# An antibody Fv against a nuclear transport factor 2 family protein

The binder covered a patch of loops, strands and a helix end on a nuclear transport factor 2 family protein from Bacteroides thetaiotaomicron. All structures and binding effects here were computed, and none has been tested experimentally.

Target: MAMDNMESNKDEISRCYFELYRCMIKKDTKGLERLLDEKFMLVHMTGMKQSKREFLRCIADSILNYYSCDDTRQSITIDGEKAHCTGKSKVNAAVFGGLQHTWNLQLDIDFRKENGHWLITKARASNLKSGI

Starting Fv, numbered sequentially along each chain: VH: EVQLQQSGPELVKPGASVKISCKASGYTFTDQPMNWVKQSHGKSLEWIGDINLEIDKISYNQKFKARATLTVDKSSSTAYMELRSLTSEDSAVYYCVKNGRGKDSGTGTIVWGTGTTVTVSS VL: DIVMTQSPASLAVSLGQRATISCRASKSLIEYDFTLLHWYQQKPGQPPKLLIYLASFLDSGVPVRFSGSGSGTDFTLNIHPVEEEDVATYYCQHRYYGSSTFGSGTKLEIK

Backbone model:
Amino acid sequence: MAMDNMESNKDEISRCYFELYRCMIKKDTKGLERLLDEKFMLVHMTGMKQSKREFLRCIADSILNYYSCDDTRQSITIDGEKAHCTGKSKVNAAVFGGLQHTWNLQLDIDFRKENGHWLITKARASNLKSGI
Amino acid sequence: EVQLQQSGPELVKPGASVKISCKASGYTFTDQPMNWVKQSHGKSLEWIGDINLEIDKISYNQKFKARATLTVDKSSSTAYMELRSLTSEDSAVYYCVKNGRGKDSGTGTIVWGTGTTVTVSS
Amino acid sequence: DIVMTQSPASLAVSLGQRATISCRASKSLIEYDFTLLHWYQQKPGQPPKLLIYLASFLDSGVPVRFSGSGSGTDFTLNIHPVEEEDVATYYCQHRYYGSSTFGSGTKLEIK
């Protein structure tokens, strides 16, 4: 019973990763409200930080635009009621007035479990260069 | 093939208004923002604004906000830019500009319209 | 707002040689990470055409003799080797949410 919870939790964390991108692509800000902790922070590749409120506004206002997420590889670790996911995906996006481009994106995501549900507390984006 | 076909040249008097059309084809019109850009004769390019059809949001360059109106007719895949209270400084070529592929997983692609020459003369 | 300053205003280059066009931003663009600077080519009588986006990525179908580099405030478009079809005016553009600013242009001619 307790050993099966580890695999179920890994599956749930994996689904949260894909749900995050689905909400970003569809501009589903209600979905993002449920998925993200109130103290959520996104760290962009520049090191620029956005609070949950700022991130949701940027999605709603088309400052951040995501079009697809493909070829995903994940590494998930769980420690009690905390978890971490490193997701590597090909992400097509246009951000901050830039042009649509396909990034090899790494997203490092921190989770905590609250009331039986996993919430995303932090996401940190980095650009994967060819050969890394 | 993506095409942005603009309306023909306009000759107008100072103080009048002009409304320029931009008919889009070769992509799903509502999936991508439409931009408008002014090019004064022999001068650099100026962004007027854009309309994001997915969220029905319009953004204007502050310089033009009081005099410009961006609209669309989704049924005909046509964007419009109206500029009011024209002066001789508004004589320019005006372009509509498509801002990427939208939902397709491609690289960024910008397509410019054919251009509309507006001449403001007394 | 960011002011984009291009230099030179015009240049003449022999066929097969290198053309170097500069664009300077009044503020660092590095804070936006994506180096929101683009290069356009405008041939006489035609609308502008995208050449390079995000400072260094070539648009589809653009010959590899075009290259872009730079970050922060200083950016460069290089054309090597220069060919007759490259006679045009070249513009840099900074684009950010709710704002876009173009450089004043650089006219390239063949010696």

At the center lay the target loop from Phe96 to Gln100, with target His101 and Trp103 beyond it and target Asp61, Ser62 and Ile63 nearby. The starting Fv served as the first lead.

## Variant 1

Replacing light-chain Phe34 with Leu and Tyr97 with Phe was predicted to weaken binding. Phe34 had packed against target Val95, Phe96 and Trp103, and Tyr97 against target Ile63. The variant could not be placed reliably, so its contacts were unknown.

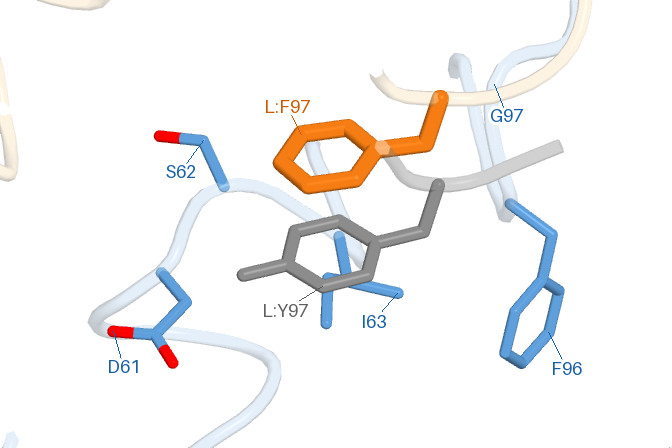
Light-chain Tyr97 to Phe near target Ile63 and Phe96, with the old side chain gray, the new one orange and target residues blue. These views use one predicted model apiece and draw its polar contacts as dashes; the text counts only contacts that most of the models share.

## Variant 2

Heavy-chain Asp104 to Gly with light-chain Phe57 to Trp ranked worse. Asp104 had made no lasting contact, while Phe57 had rested on target His101. No dependable model emerged to distinguish a looser loop from an oversized ring as the cause.

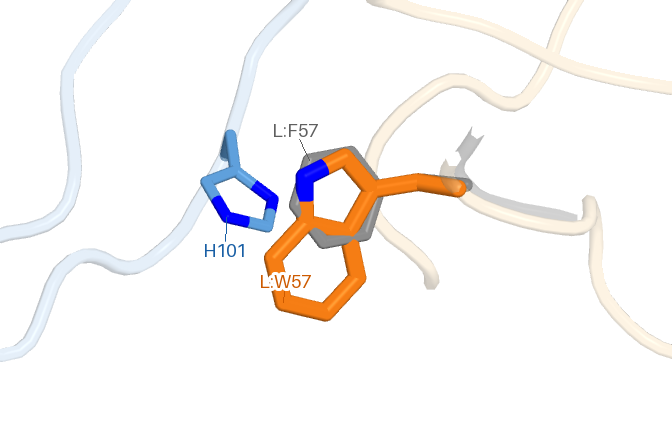
Light-chain Phe57 to Trp beside target His101.

## Variant 3

Light-chain Phe34 to Leu, Leu36 to Val and Tyr53 to Gln gave a predicted loss. Phe34 and Leu36 had shared target Phe96, while Tyr53 had packed on target Leu99 and hydrogen-bonded to His101. The new pose was uncertain, but smaller side chains may have covered this surface poorly.

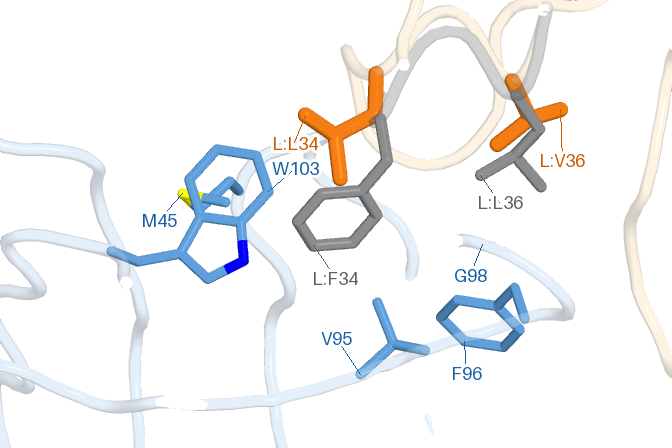
Light-chain Phe34 to Leu and Leu36 to Val, overlaid on the earlier pose near target Val95, Phe96 and Trp103.

## Variant 4

Heavy-chain Gly108 to Leu, with light-chain Tyr53 to Phe and Tyr97 to Val, was predicted to bind worse. Gly108 had formed a main-chain hydrogen bond with target Gln100, and Phe53 lacked the hydroxyl to bond with target His101. Either might have mattered, but the model was too uncertain to tell.

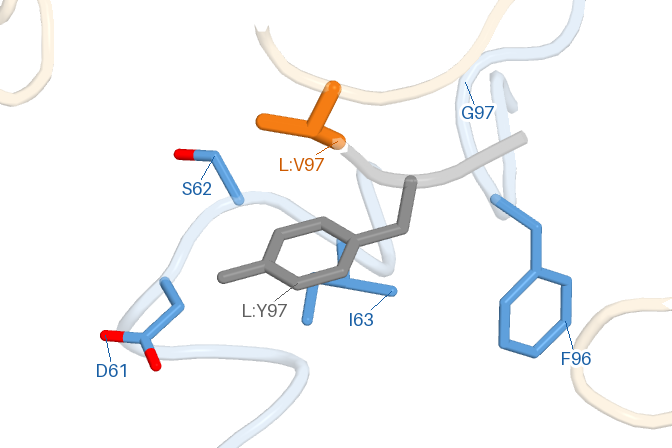
Light-chain Tyr97 to Val near target Ile63 and Phe96.

## Variant 5

Heavy-chain Gln32 to Leu, Pro33 to Tyr and Gly100 to Leu brought a large predicted gain, and this became the current lead. Neither Gln32 nor Pro33 had held a steady contact. Tyr33 now lay against target Gly97, where the absence of a side chain lets a ring approach the backbone. Leu32 only grazed target Asn65, Tyr67 and Ala94, and position 100 still just brushed target Gln100. Tyr33 was a plausible contributor, though not tested alone.

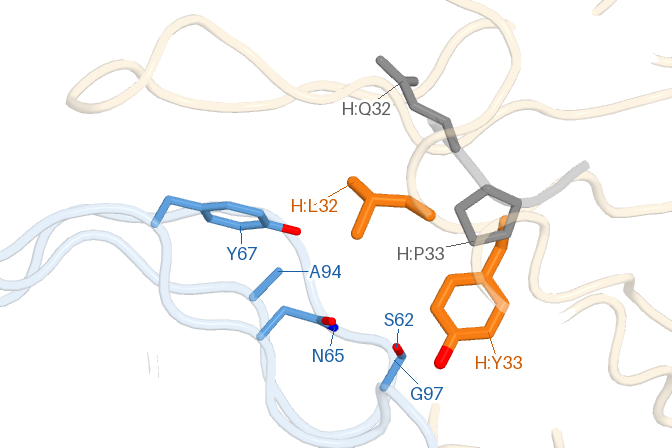
Heavy-chain Gln32 to Leu and Pro33 to Tyr near target Tyr67 and Gly97, with the old binder overlaid on the new pose.

## Variant 6

Heavy-chain Arg101 to Gln and Asp104 to Ile, with light-chain Tyr97 to Arg, ranked far worse. Arg101 had packed on target Tyr67, Asp104 had been peripheral, and Tyr97 had contacted target Ile63 and Phe96. A charge may have suited that hydrophobic pair badly, although no reliable pose showed it.

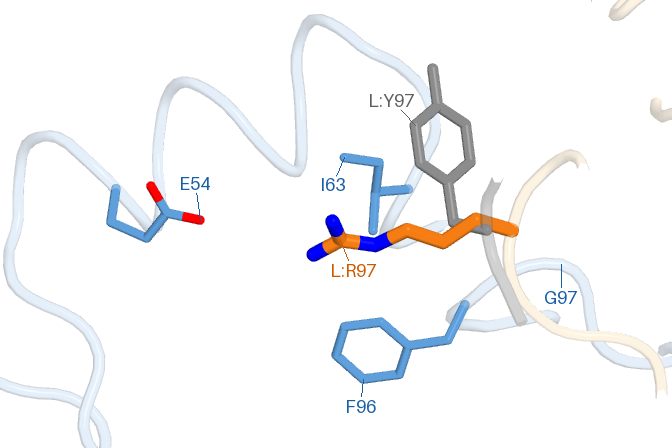
Light-chain Tyr97 to Arg near target Ile63 and Phe96.

## Variant 7

Heavy-chain Leu32 to Tyr, with light-chain Tyr53 and Tyr97 each changed to Phe, was predicted to be severely damaging. The replacements enlarged a marginal residue and removed hydroxyls, including the one suited to bonding with target His101. The binder's position was unresolved, leaving the cause open.

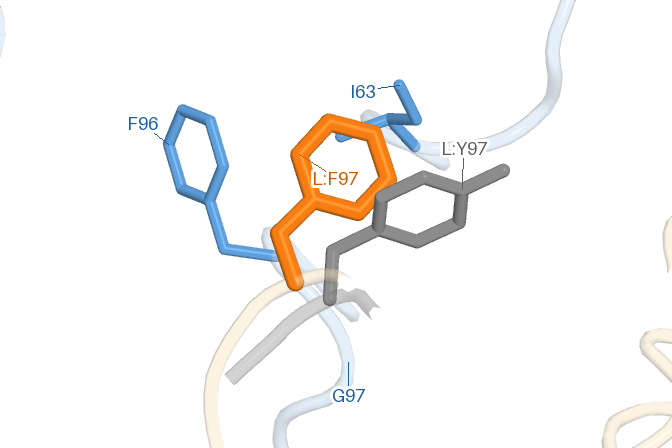
Light-chain Tyr97 to Phe, overlaid on the earlier pose near target Ile63 and Phe96.

## Variant 8

Heavy-chain Glu54 to Asp and Thr109 to Arg, with light-chain Tyr96 to Asn, were predicted to stabilize the complex and were carried forward. Glu54 had only skimmed the target, whereas the shorter Asp packed against and hydrogen-bonded to target Tyr67. Arg109 extended along target Leu99 and Gln100, bonding to the latter's backbone, and Asn96 retained contact with target Phe96. These gains apparently outweighed the hydrogen bonds lost by heavy-chain Gly106 and Gly108.

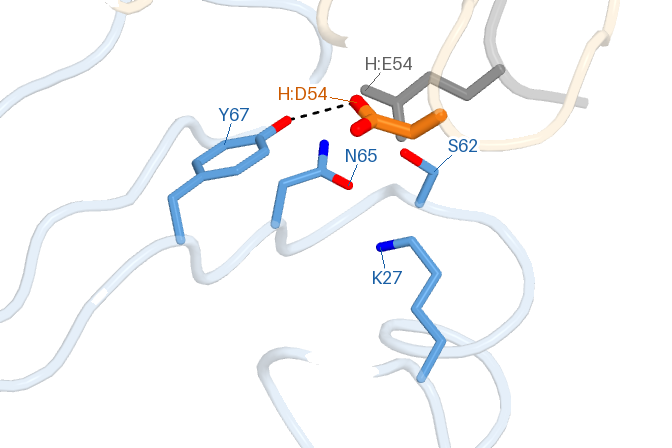
Heavy-chain Glu54 to Asp near target Ser62 and Tyr67.

## Variant 9

Light-chain Phe34 to Trp, Leu36 to Gly and Phe57 to Glu ranked below the current lead. In a shifted pose, Trp34 reached target Met45 and Thr46 but left Trp103. Glu57 also lost target Trp103, and Gly36 lost target Phe96. Thinner cover over these aromatics was a likely cost.

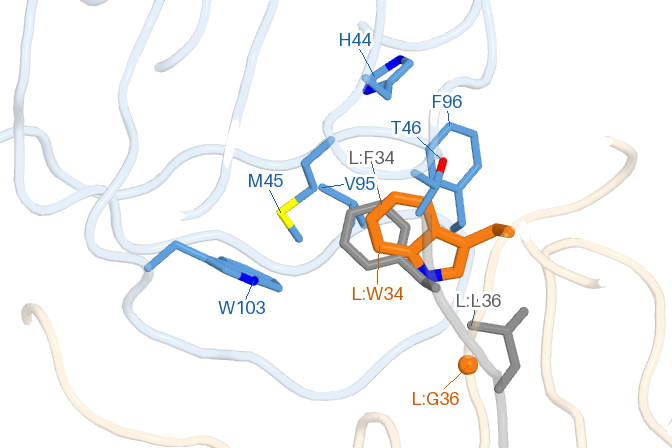
Light-chain Phe34 to Trp and Leu36 to Gly near target Met45, Phe96 and Trp103.

## Variant 10

A large predicted loss followed heavy-chain Ile55 to Lys with light-chain Tyr32 to Arg and Arg95 to Gln. Tyr32 had packed among target His44, Met48, Gln50, Cys58 and Phe96 and hydrogen-bonded to Gln50 and Glu54, but Arg kept only Phe96. Lys55 gave up packing on target Lys27 and Asp61 while bonding to the Ala60 backbone. Gln95 preserved the contacts with target Gly97, making the other replacements likelier causes.

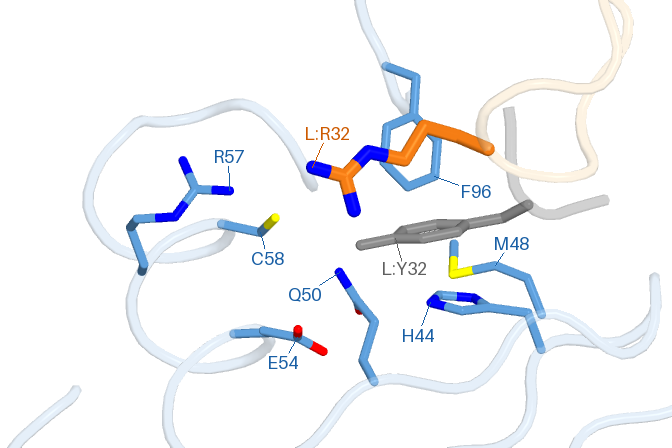
Light-chain Tyr32 to Arg near target His44, Met48, Gln50 and Phe96.

## Variant 11

Light-chain Glu31 to Met and Tyr53 to Val were predicted to bind much worse. Met31 maintained packing on target Phe96, but Val53 scarcely reached target Leu99 and lost His101 altogether. Valine had neither the reach nor the hydroxyl of tyrosine, which probably contributed.

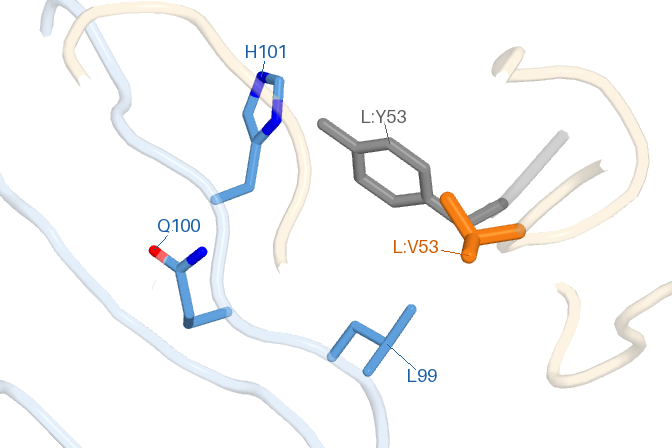
Light-chain Tyr53 to Val beside target Leu99 and His101.

## Variant 12

Heavy-chain Asp54 to Leu with light-chain Tyr32 to Leu was predicted to be tolerated, ranking about level without displacing the current lead. Leu54 traded target Tyr67 for Lys27. Leu32 lost the tyrosine's hydrogen bonds but still packed on target His44, Gln50 and Phe96, and added Leu64 and a backbone bond to Thr46. New hydrogen bonds from heavy-chain Tyr33 and Ser105 may have balanced the losses.

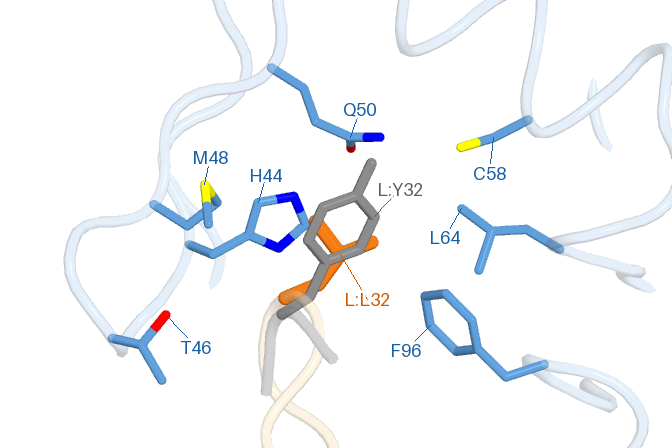
Light-chain Tyr32 to Leu near target His44, Leu64 and Phe96.

## Variant 13

Heavy-chain Asp54 to Glu, Arg109 to Gln and Ile110 to Asn ranked much worse. The old residues had engaged target Tyr67, Leu99 and Gln100, and the variant had no trustworthy pose. Polar Asn may have been a poor substitute for Ile against target Leu99.

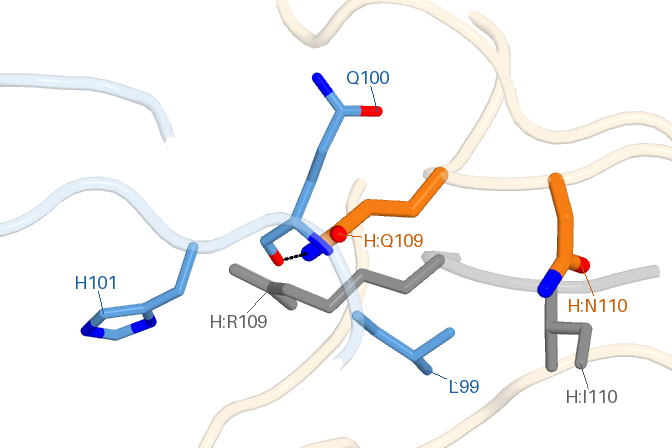
Heavy-chain Arg109 to Gln and Ile110 to Asn near target Leu99 and Gln100.

## Variant 14

Heavy-chain Leu32 to Phe, with light-chain Leu36 to Thr and Leu54 to Tyr, was predicted to destabilize the complex. The binder shifted, with Phe32 meeting target Ala94 instead of Tyr67 and Thr36 losing target Phe96. Tyr54 kept target Trp103 and gained packing and a hydrogen bond at Leu99, apparently too little to compensate.

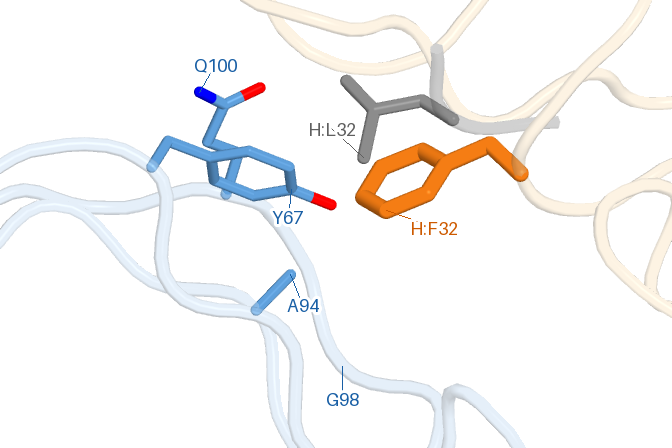
Heavy-chain Leu32 to Phe near target Tyr67 and Ala94.

## Variant 15

Heavy-chain Arg109 to Gln with light-chain Leu36 to Ile was predicted to be advantageous and became the current lead. Gln109 lost target Gln100 and only brushed Leu99, while Ile36 packed on target Gly98 instead of Phe96. The pose shifted, bringing hydrogen bonds from heavy-chain Asn52 to target Ser62 and from heavy-chain Ser105 to target Asn92. The gain seemed to come from this reseating more than from either side chain's own contacts.

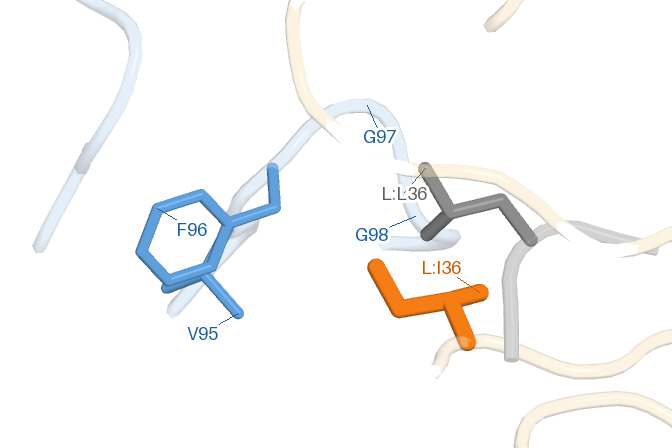
Light-chain Leu36 to Ile near target Phe96 and Gly98.

## Variant 16

Heavy-chain Tyr33 to His with light-chain Tyr53 to Met produced a steep predicted loss. His33 no longer held target Gly97, and Met53 lost target His101 and barely reached Leu99. Both sides of the central loop thus lost aromatic packing, though the two effects could not be separated.

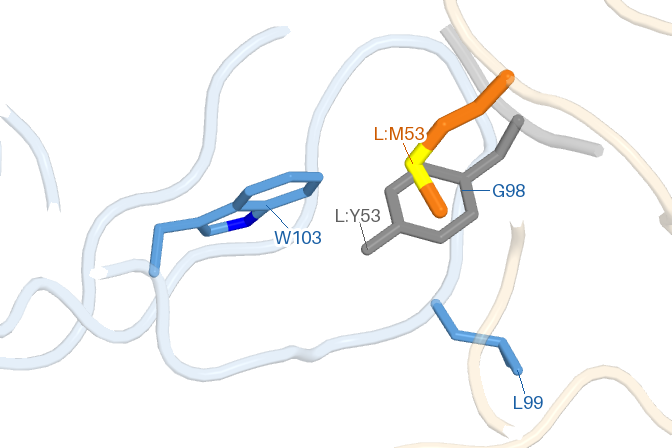
Light-chain Tyr53 to Met near target Leu99 and Trp103, with the old binder overlaid on the new pose.

## What this target wants

Variant 15 was the best overall, with a confidently modeled interface and far better predicted binding than the start. It carried heavy-chain Leu32, Tyr33, Asp54, Leu100 and Gln109, and light-chain Ile36 and Asn96.

Final sequence: VH: EVQLQQSGPELVKPGASVKISCKASGYTFTDLYMNWVKQSHGKSLEWIGDINLDIDKISYNQKFKARATLTVDKSSSTAYMELRSLTSEDSAVYYCVKNLRGKDSGTGQIVWGTGTTVTVSS VL: DIVMTQSPASLAVSLGQRATISCRASKSLIEYDFTILHWYQQKPGQPPKLLIYLASFLDSGVPVRFSGSGSGTDFTLNIHPVEEEDVATYYCQHRNYGSSTFGSGTKLEIK

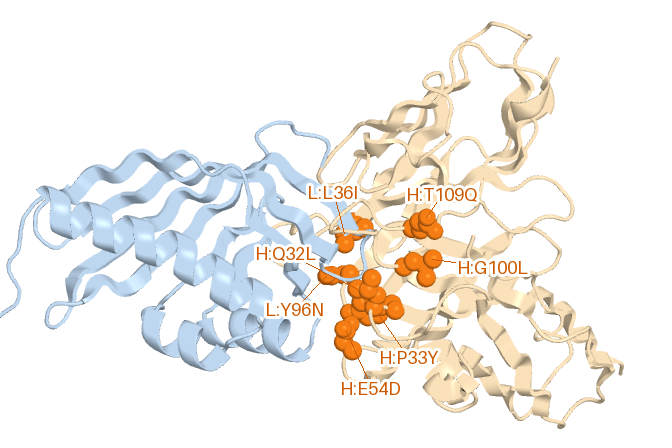
The final complex, with the target pale blue, the binder pale orange and side chains differing from the start as orange spheres.

The predictions favored aromatic and aliphatic packing around the target's central loop. Heavy-chain Tyr33 covered target Gly97, light-chain Ile36 met target Gly98, and heavy-chain Ile110 met target Leu99. Light-chain Tyr53 supplied a ring and a hydroxyl at target Leu99 and His101, while light-chain Phe34 and Tyr97 both packed on target Phe96. Every variant replacing one of these last three ranked worse, though always alongside other replacements.

Polar contacts completed the modeled interface. Heavy-chain Gly102, Gly106 and Gly108 bonded through their backbones to target Gln100, and light-chain Arg95 bonded to the backbone of target Gly97. Light-chain Ile30 and Glu31 paired with the target strand at Met48 and Lys49, with Glu31 also forming a salt bridge.

Heavy-chain positions 54 and 109 seemed more permissive, and light-chain position 32 accepted Leu in one combination. On the same combined evidence, the predictions argued against stripping away the aromatic contacts, shrinking light-chain position 36, or placing polar or charged side chains at heavy-chain position 110 or light-chain position 97.